# Nanobody design against an enoyl reductase domain protein

The target was an enoyl reductase (ER) domain-containing protein from Alphaproteobacteria.

Target sequence: MKGMTVEYLLNRTHKVQPGEDVLFWAASGGVGQLAGQWGRHLGARMIGVTSGPENCAAILKLGYADAIDRKREDVAARVRELTGGKGVSVVYDSVGAASFEASIKSLARYGLFVSFGATTGEAPPVPPSLLQKSGSLYFTRPTLADYVADRADLLASAAAVFDLVARGVLSVNINQRFPLAEVAAAHRALESGQTTGSTVLIP

Starting nanobody, numbered sequentially rather than by an antibody scheme: QVQLQESGGGLVQPGGSLRLSCAASGSTFSDYNMGWYRQPPGKQREWVATIMASGFIIYADSVKGRFAISRDNAKNTVYLQMNDLKPEDTAVYYCNADLGRRDSWGQGTQVTVSS

This is the structural model for those sequences.
């Protein structure tokens, strides 16, 4: 599930491009660790927010180009320094209330705020004028359930995760290996093209 | 099209103060995120401060607590109050209007901090 969360966030909610500046909150958490690896694979400049020097060092090893220690640094100021004053094109924010202002302040004009969690409580209400006056921003609150509701999308997402695990791009724990058999089967079915009701899957 | 003109630079002793102004013309000023940048002698231009149209303000760590950015939408002007100036603040200061794909820049105003 964490791998499929990263898949839809970086590929579908926003299609992350090579050279893009991306801010990712909770970068040392399970989703954040995979996002750093996947984002580096996509060629993005991943900027991770975490706490403490050990966590900052850890995420830099996972693929983040920069790490911000929210306990010691002003996150938005560091983002502006790192991006030459422009801000990032997208913020992935699982933190909610505590990070909301810093996320808004970190976005470039036309940037996207992706709110995908609320570990510190729900973000405050977002009046449309805040988005307008902060640079014509986009705001979305996605859910995995929507992004995998179609079985074909579920299988494609699982296959994408499996491909990167098999290629050594992603390092996963044992819990994320659980969908791997389904991923391999789905990948083989997709490669063979559409069938008329019979698909031989080898576990 | 936005045109920007800085003013208020000059020579000041360490510990002194200056107030920079940036007048905007030819557009709707209140819709823009406005910023100050500086280029020290022989160095690349660097970001100093941003004031968003929403009112949010961000400062570079090197100036936080010493500089204050503000805006007056009625006068289409952004200000940079610079206090406790240090020799390392010596630079050409540029006003910026963030218009997305193309920014507008002023011509710059020289600030020199020396004894």

All structures and binding outcomes here are computer predictions, not measurements.

## Round 1: Tyr59→Asp

In a word, the predicted effect of Tyr59→Asp in the binder's CDR2 was neutral. Tyr59 only grazed the target's Ala77, as did the aspartate, so trading an aromatic ring for a negative charge probably had little to disturb. The starting nanobody remained the template, the best design so far and the basis for the next round.

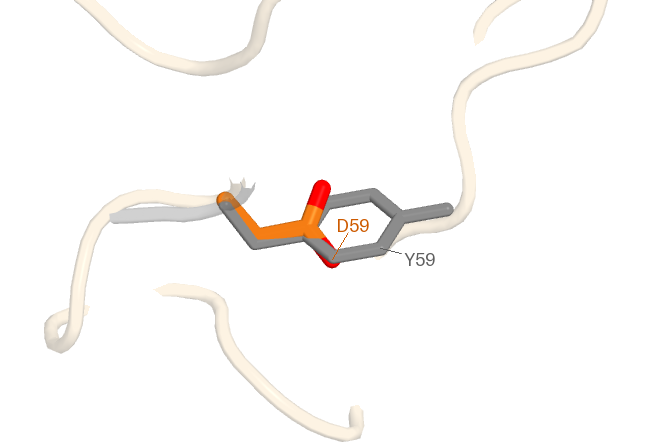
Tyr59→Asp, with the old side chain in gray and the new one in orange; target residues, blue in these close-ups, are too distant to appear here. The close-ups each come from a single predicted structure, whose polar contacts are dashed; the text goes by what most predictions agree on, which may be fewer bonds.

## Round 2: Phe56→Tyr

Phe56→Tyr, also in CDR2, appeared to impair predicted binding severely. Phe56 lay against the target's Glu101, Ile104, Lys105 and Leu130, a helical patch with two hydrophobic side chains at its heart. Tyrosine kept all but the Glu101 contact, and the salt bridge from binder Asp103 to target Lys86 also disappeared. The added hydroxyl may have fitted poorly in this greasy setting and shifted the binder. Phe56 was kept.

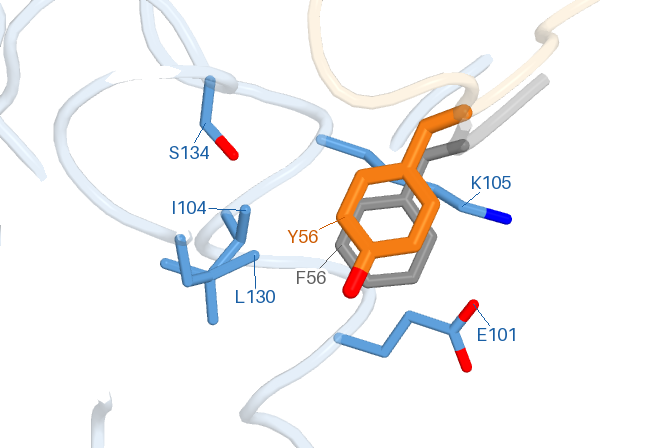
Phe56→Tyr with target Glu101, Ile104, Lys105, Leu130 and Ser134.

## Round 3: Asp98→Gln

The modeled complex suggested that Asp98→Gln in CDR3 tightened binding relative to the template. Both residues made a hydrogen bond involving the backbone with target Arg109, while binder Arg101 newly settled against target Tyr110. Removing the charge may have let CDR3 sit more favorably, although the contacts at position 98 itself did not explain the gain. This variant became the template.

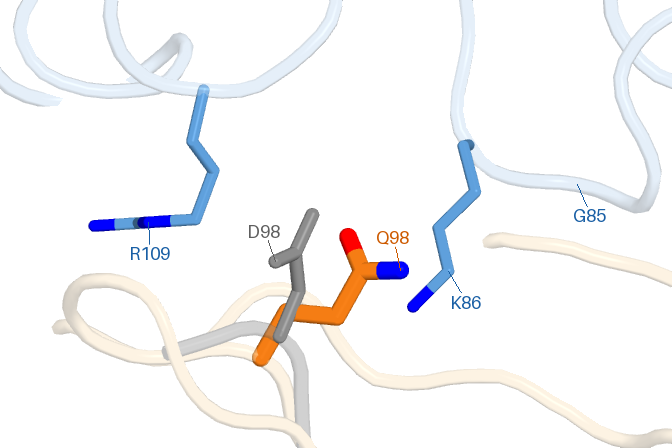
Asp98→Gln with target Gly85, Lys86 and Arg109.

## Round 4: Asn33→Asp

On a quick pass, Asn33→Asp in CDR1 seemed to help predicted binding. Asn33 had only brushed the target's Arg109, Lys133 and Ser134, whereas Asp33 formed a salt bridge with Arg109. Aspartate is nearly the same shape as asparagine, so it probably supplied a complementary charge without needing extra room. Binder Ala53 stopped packing against target Lys133, but the balance was favorable and Asp33 was carried forward.

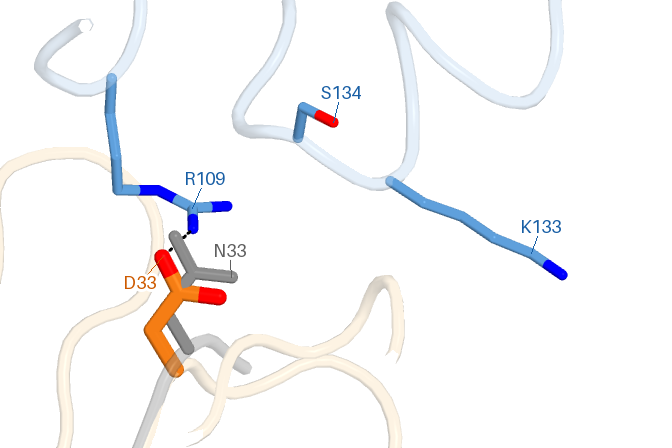
Asn33→Asp with target Arg109, Lys133 and Ser134.

## Round 5: Asp31→Glu

Against this target, the Asp31→Glu variant was predicted to be about as good a binder as the template. This CDR1 position made only glancing contact with target Arg109, and the longer glutamate still formed no salt bridge. An acid near an arginine evidently also needs the right geometry to pair with it. Asp31 stayed.

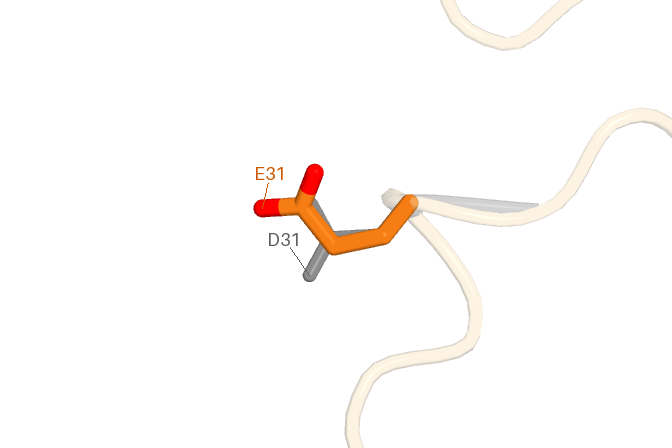
Asp31→Glu, with no target residue near enough to be drawn.

## Round 6: Met52→Gln

The Met52→Gln variant was predicted to bind far less tightly than the template. Met52, in CDR2, had rested against target Ser134, but with glutamine no reliable binding pose emerged, leaving no new contacts to compare. The two side chains are similar in length, which suggests that the site needed methionine's nonpolar character and could not satisfy a polar amide. Met52 was retained.

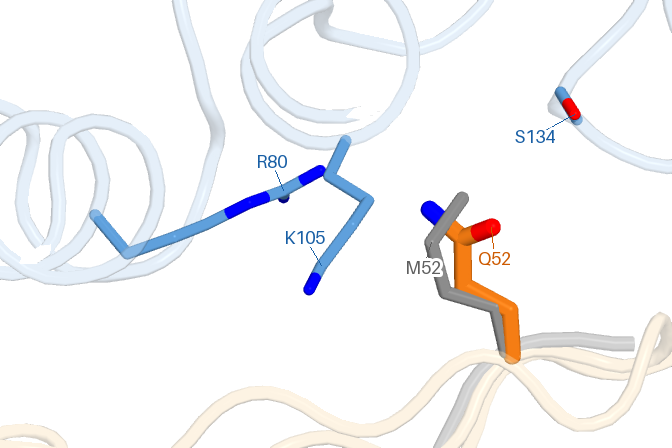
Met52→Gln, with the variant laid onto the template's pose, beside target Arg80, Lys105 and Ser134.

## Round 7: Ser54→Asn, Phe56→Trp and Tyr59→Ile

Taken together, the CDR2 mutations Ser54→Asn, Phe56→Trp and Tyr59→Ile could be summed up as a predicted improvement. Asn54 kept the serine's packing and backbone-to-backbone hydrogen bond with target Lys133. It also hydrogen-bonded to target Ser134, a link that Ser54 had made in the starting design but no longer made in the template.

Trp56 covered the same target residues as phenylalanine (Glu101, Ile104, Lys105 and Leu130) with a larger ring system, while Ile59 remained marginal beside target Ala77. Target Lys105 regained packing from binder Met52 and gained a hydrogen bond to the backbone of binder Ile57. The loop may have seated more snugly as a whole, but no single mutation could be credited. All three entered the template.

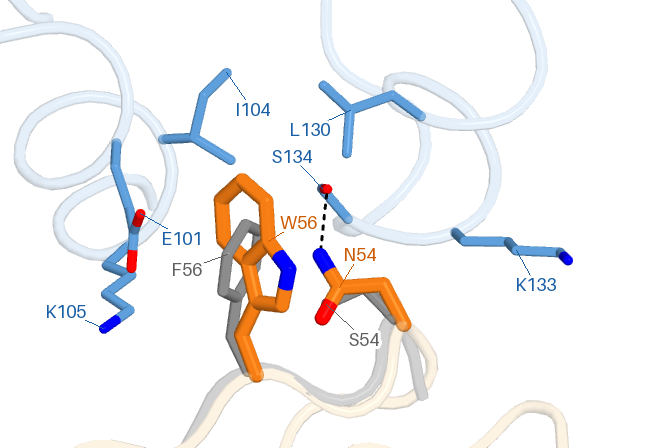
Phe56→Trp and Ser54→Asn with target Glu101, Ile104, Lys105, Leu130, Lys133 and Ser134.

## Round 8: Gln98→Gly

Gln98→Gly appeared to have no real effect on predicted binding. By this stage Gln98 only skimmed the target's Gly85 and Arg109, and glycine kept just the faint Arg109 contact. A hydrogen bond from binder Tyr37 to the backbone of target Gly84 was lost at no evident cost. Because the side chain was dispensable here, the gain in round 3 may have come more from losing aspartate than from adding glutamine. Gln98 remained.

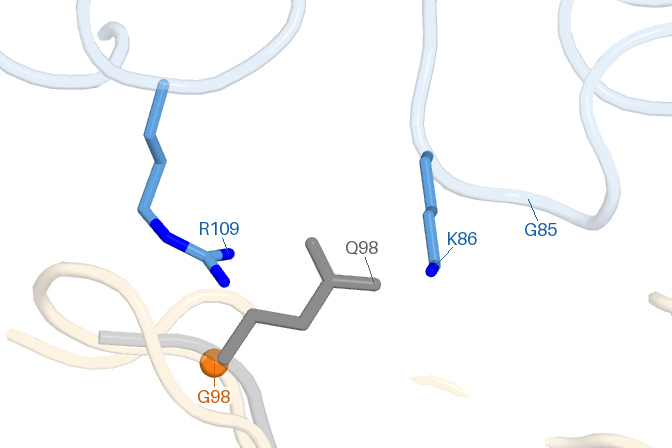
Gln98→Gly with target Gly85, Lys86 and Arg109.

## Round 9: Ile58→Phe, Gly100→Ser and Asp103→Leu

Modeling suggested that combining Ile58→Phe in CDR2 with Gly100→Ser and Asp103→Leu in CDR3 greatly loosened binding. Ile58 had nestled against the target's Ala76, Ala77, Arg80 and Lys105, and the bulkier phenylalanine lost Ala77. Ser100 hydrogen-bonded to target Tyr110, which glycine had only grazed. Leu103 gave up the salt bridge with target Lys86 and found no lasting partner.

The surrounding contacts shifted too. Binder Tyr37, Trp47 and Met52 lost their packing against target Gly85, Ala77 and Lys105, respectively. Trp47 picked up target Gly84 and Trp56 picked up target Ser134, while binder Asp61 came near the like-charged target Glu73. Crowding at position 58 and the missing salt bridge were both plausible causes, but this round could not separate them. None of the mutations was kept.

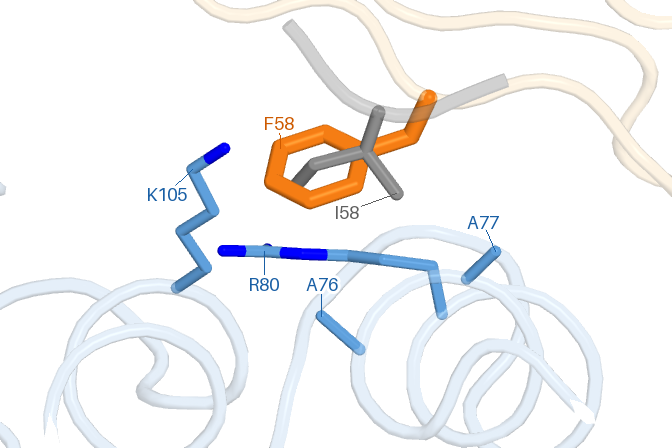
Ile58→Phe with target Ala76, Ala77, Arg80 and Lys105.

## Round 10: Gly100→Glu

A quick look at Gly100→Glu indicated that it hurt predicted binding. Like glycine, glutamate made only fleeting contact with the target's Arg109 and Tyr110, and it formed no salt bridge. The contacts offered no clear explanation, though a long side chain may have been awkward in this part of CDR3. The template was unchanged.

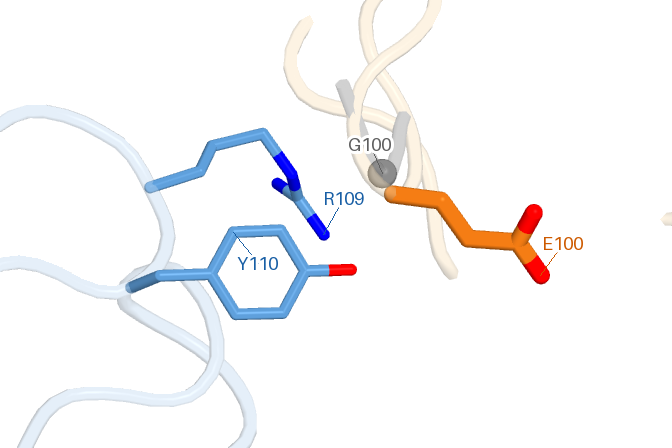
Gly100→Glu with target Arg109 and Tyr110.

## Round 11: Gly100→Ser

The Gly100→Ser variant was expected to bind the target about as well as the template. Serine replaced glycine's light contacts with a hydrogen bond to target Tyr110, which may only have repaid the cost of displacing water. Its tolerance here pointed to Phe58, Leu103 or both as the likely source of the loss in round 9. Gly100 stayed.

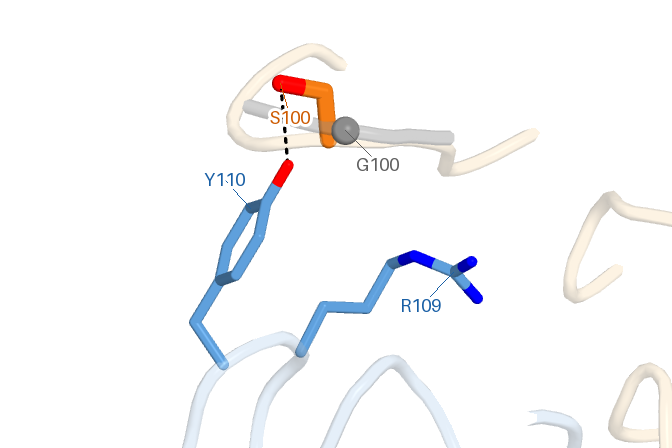
Gly100→Ser with target Arg109 and Tyr110.

## Round 12: Asp103→Glu

The Asp103→Glu variant bound about as tightly as the template in the prediction. Both acids formed a salt bridge with target Lys86, whose long, flexible side chain could presumably adjust to the extra methylene. Asp103 was kept.

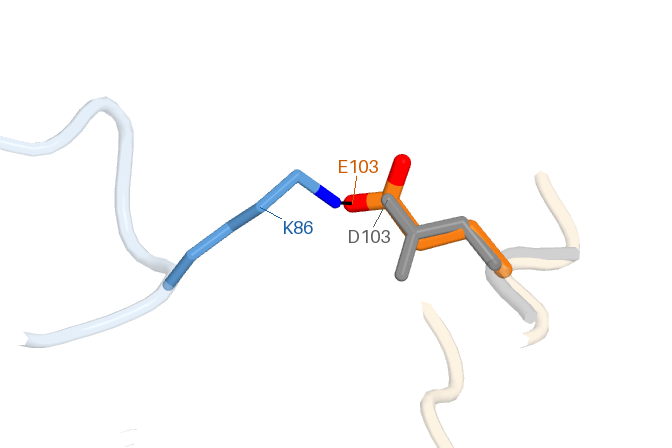
Asp103→Glu with target Lys86.

## Round 13: Gly100→Ile

The one-word summary of the prediction for Gly100→Ile was "worse". Isoleucine packed against target Tyr110 more firmly than glycine had, while the hydrogen bond from binder Tyr37 to the backbone of target Gly84 vanished. That bond had gone without penalty in round 8, so it was unlikely to be the whole explanation. With serine tolerated and both glutamate and isoleucine unfavorable, position 100 seemed to prefer a small residue. The mutation was dropped.

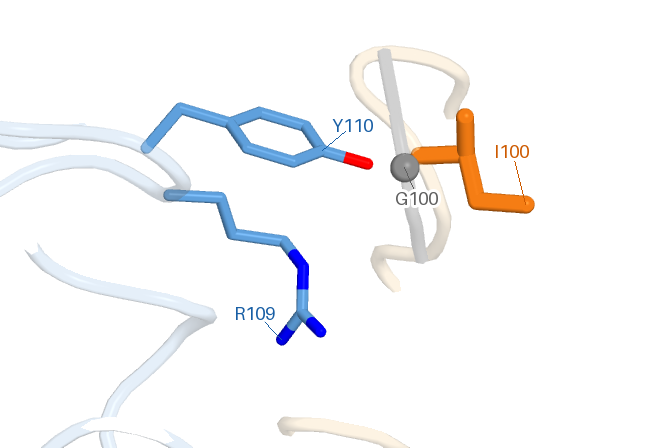
Gly100→Ile with target Arg109 and Tyr110.

## Round 14: Met52→Glu, Trp56→Phe and Ile58→Thr

The CDR2 combination of Met52→Glu, Trp56→Phe and Ile58→Thr appeared to impair predicted binding drastically. In the template, all three positions packed around target Lys105 and its neighbors, but the variant could not be placed on the target with any confidence. Glu52 was a likely suspect, given the result with glutamine there, whereas Phe56 had been accommodated in earlier templates. The smaller, more polar Thr58 may also have weakened packing. The effects were not separable, and the template stood.

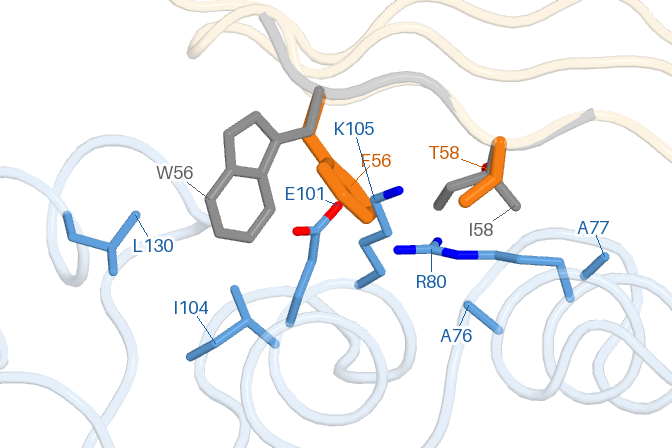
Trp56→Phe and Ile58→Thr, with the variant laid onto the template's pose, beside target Ala76, Ala77, Arg80, Glu101, Ile104, Lys105 and Leu130.

## Round 15: Asp103→His

The modeled complex indicated that Asp103→His loosened binding considerably. The salt bridge with target Lys86 disappeared, and histidine made no stable contact in its place. Since glutamate had been tolerated, the negative charge was probably what mattered. This also made Leu103 a stronger suspect in round 9. Asp103 was retained.

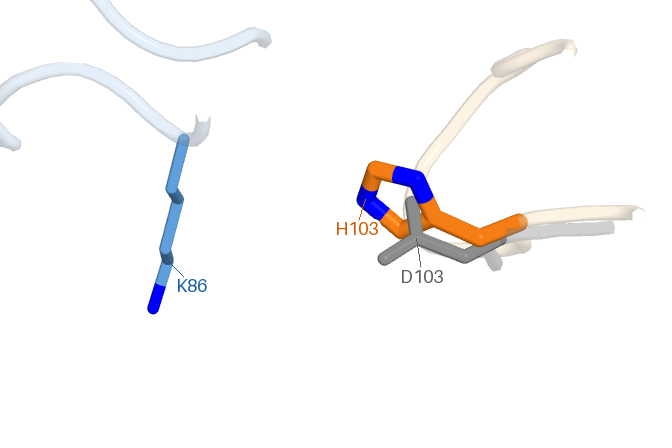
Asp103→His with target Lys86.

## The final design

The best design was the template from round 7, carrying Asn33→Asp, Ser54→Asn, Phe56→Trp, Tyr59→Ile and Asp98→Gln. It was predicted to bind far better than the starting nanobody, and its interface was modeled with confidence.

Final sequence: QVQLQESGGGLVQPGGSLRLSCAASGSTFSDYDMGWYRQPPGKQREWVATIMANGWIIIADSVKGRFAISRDNAKNTVYLQMNDLKPEDTAVYYCNAQLGRRDSWGQGTQVTVSS

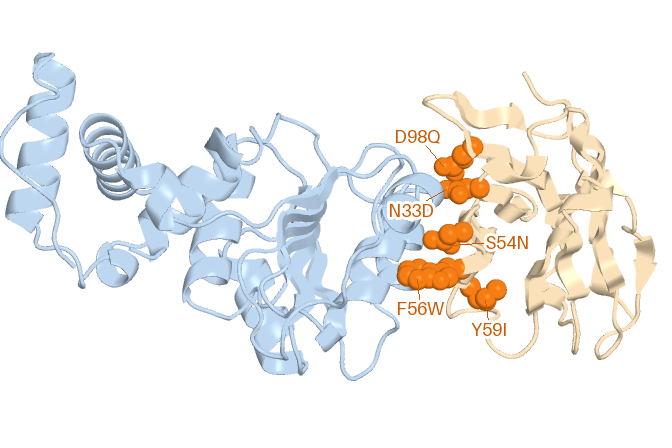
The final complex, with the target in pale blue, the binder in pale orange and the side chains that differ from the start as orange spheres.

## What this target wants from a binder

The predictions favored a largely nonpolar CDR2 against the target's helices. That meant methionine at binder position 52 against Lys105 and Ser134, tryptophan or phenylalanine at 56 over Ile104 and Leu130, and isoleucine at 58 beside Ala76 and Ala77, although 58 was never varied alone. Hydrogen bonds from binder Asn54 to target Lys133 and Ser134, and from the binder's Ile57 backbone to target Lys105, accompanied this packing.

They also favored well-placed acids: Asp33 for target Arg109, and aspartate or glutamate at 103 for target Lys86. Binder Arg101 lay against target Tyr110. The framework contributed through Tyr37 and Trp47 around target Gly85 and through Lys64 paired with target Asp74, though none of these four binder residues was mutated.

Binder positions 31 and 59 tolerated the changes tried, and 98 accepted glutamine or glycine. The predictions argued against a polar residue at 52, tyrosine at 56, side chains larger than serine at 100, and loss of the negative charge at 103.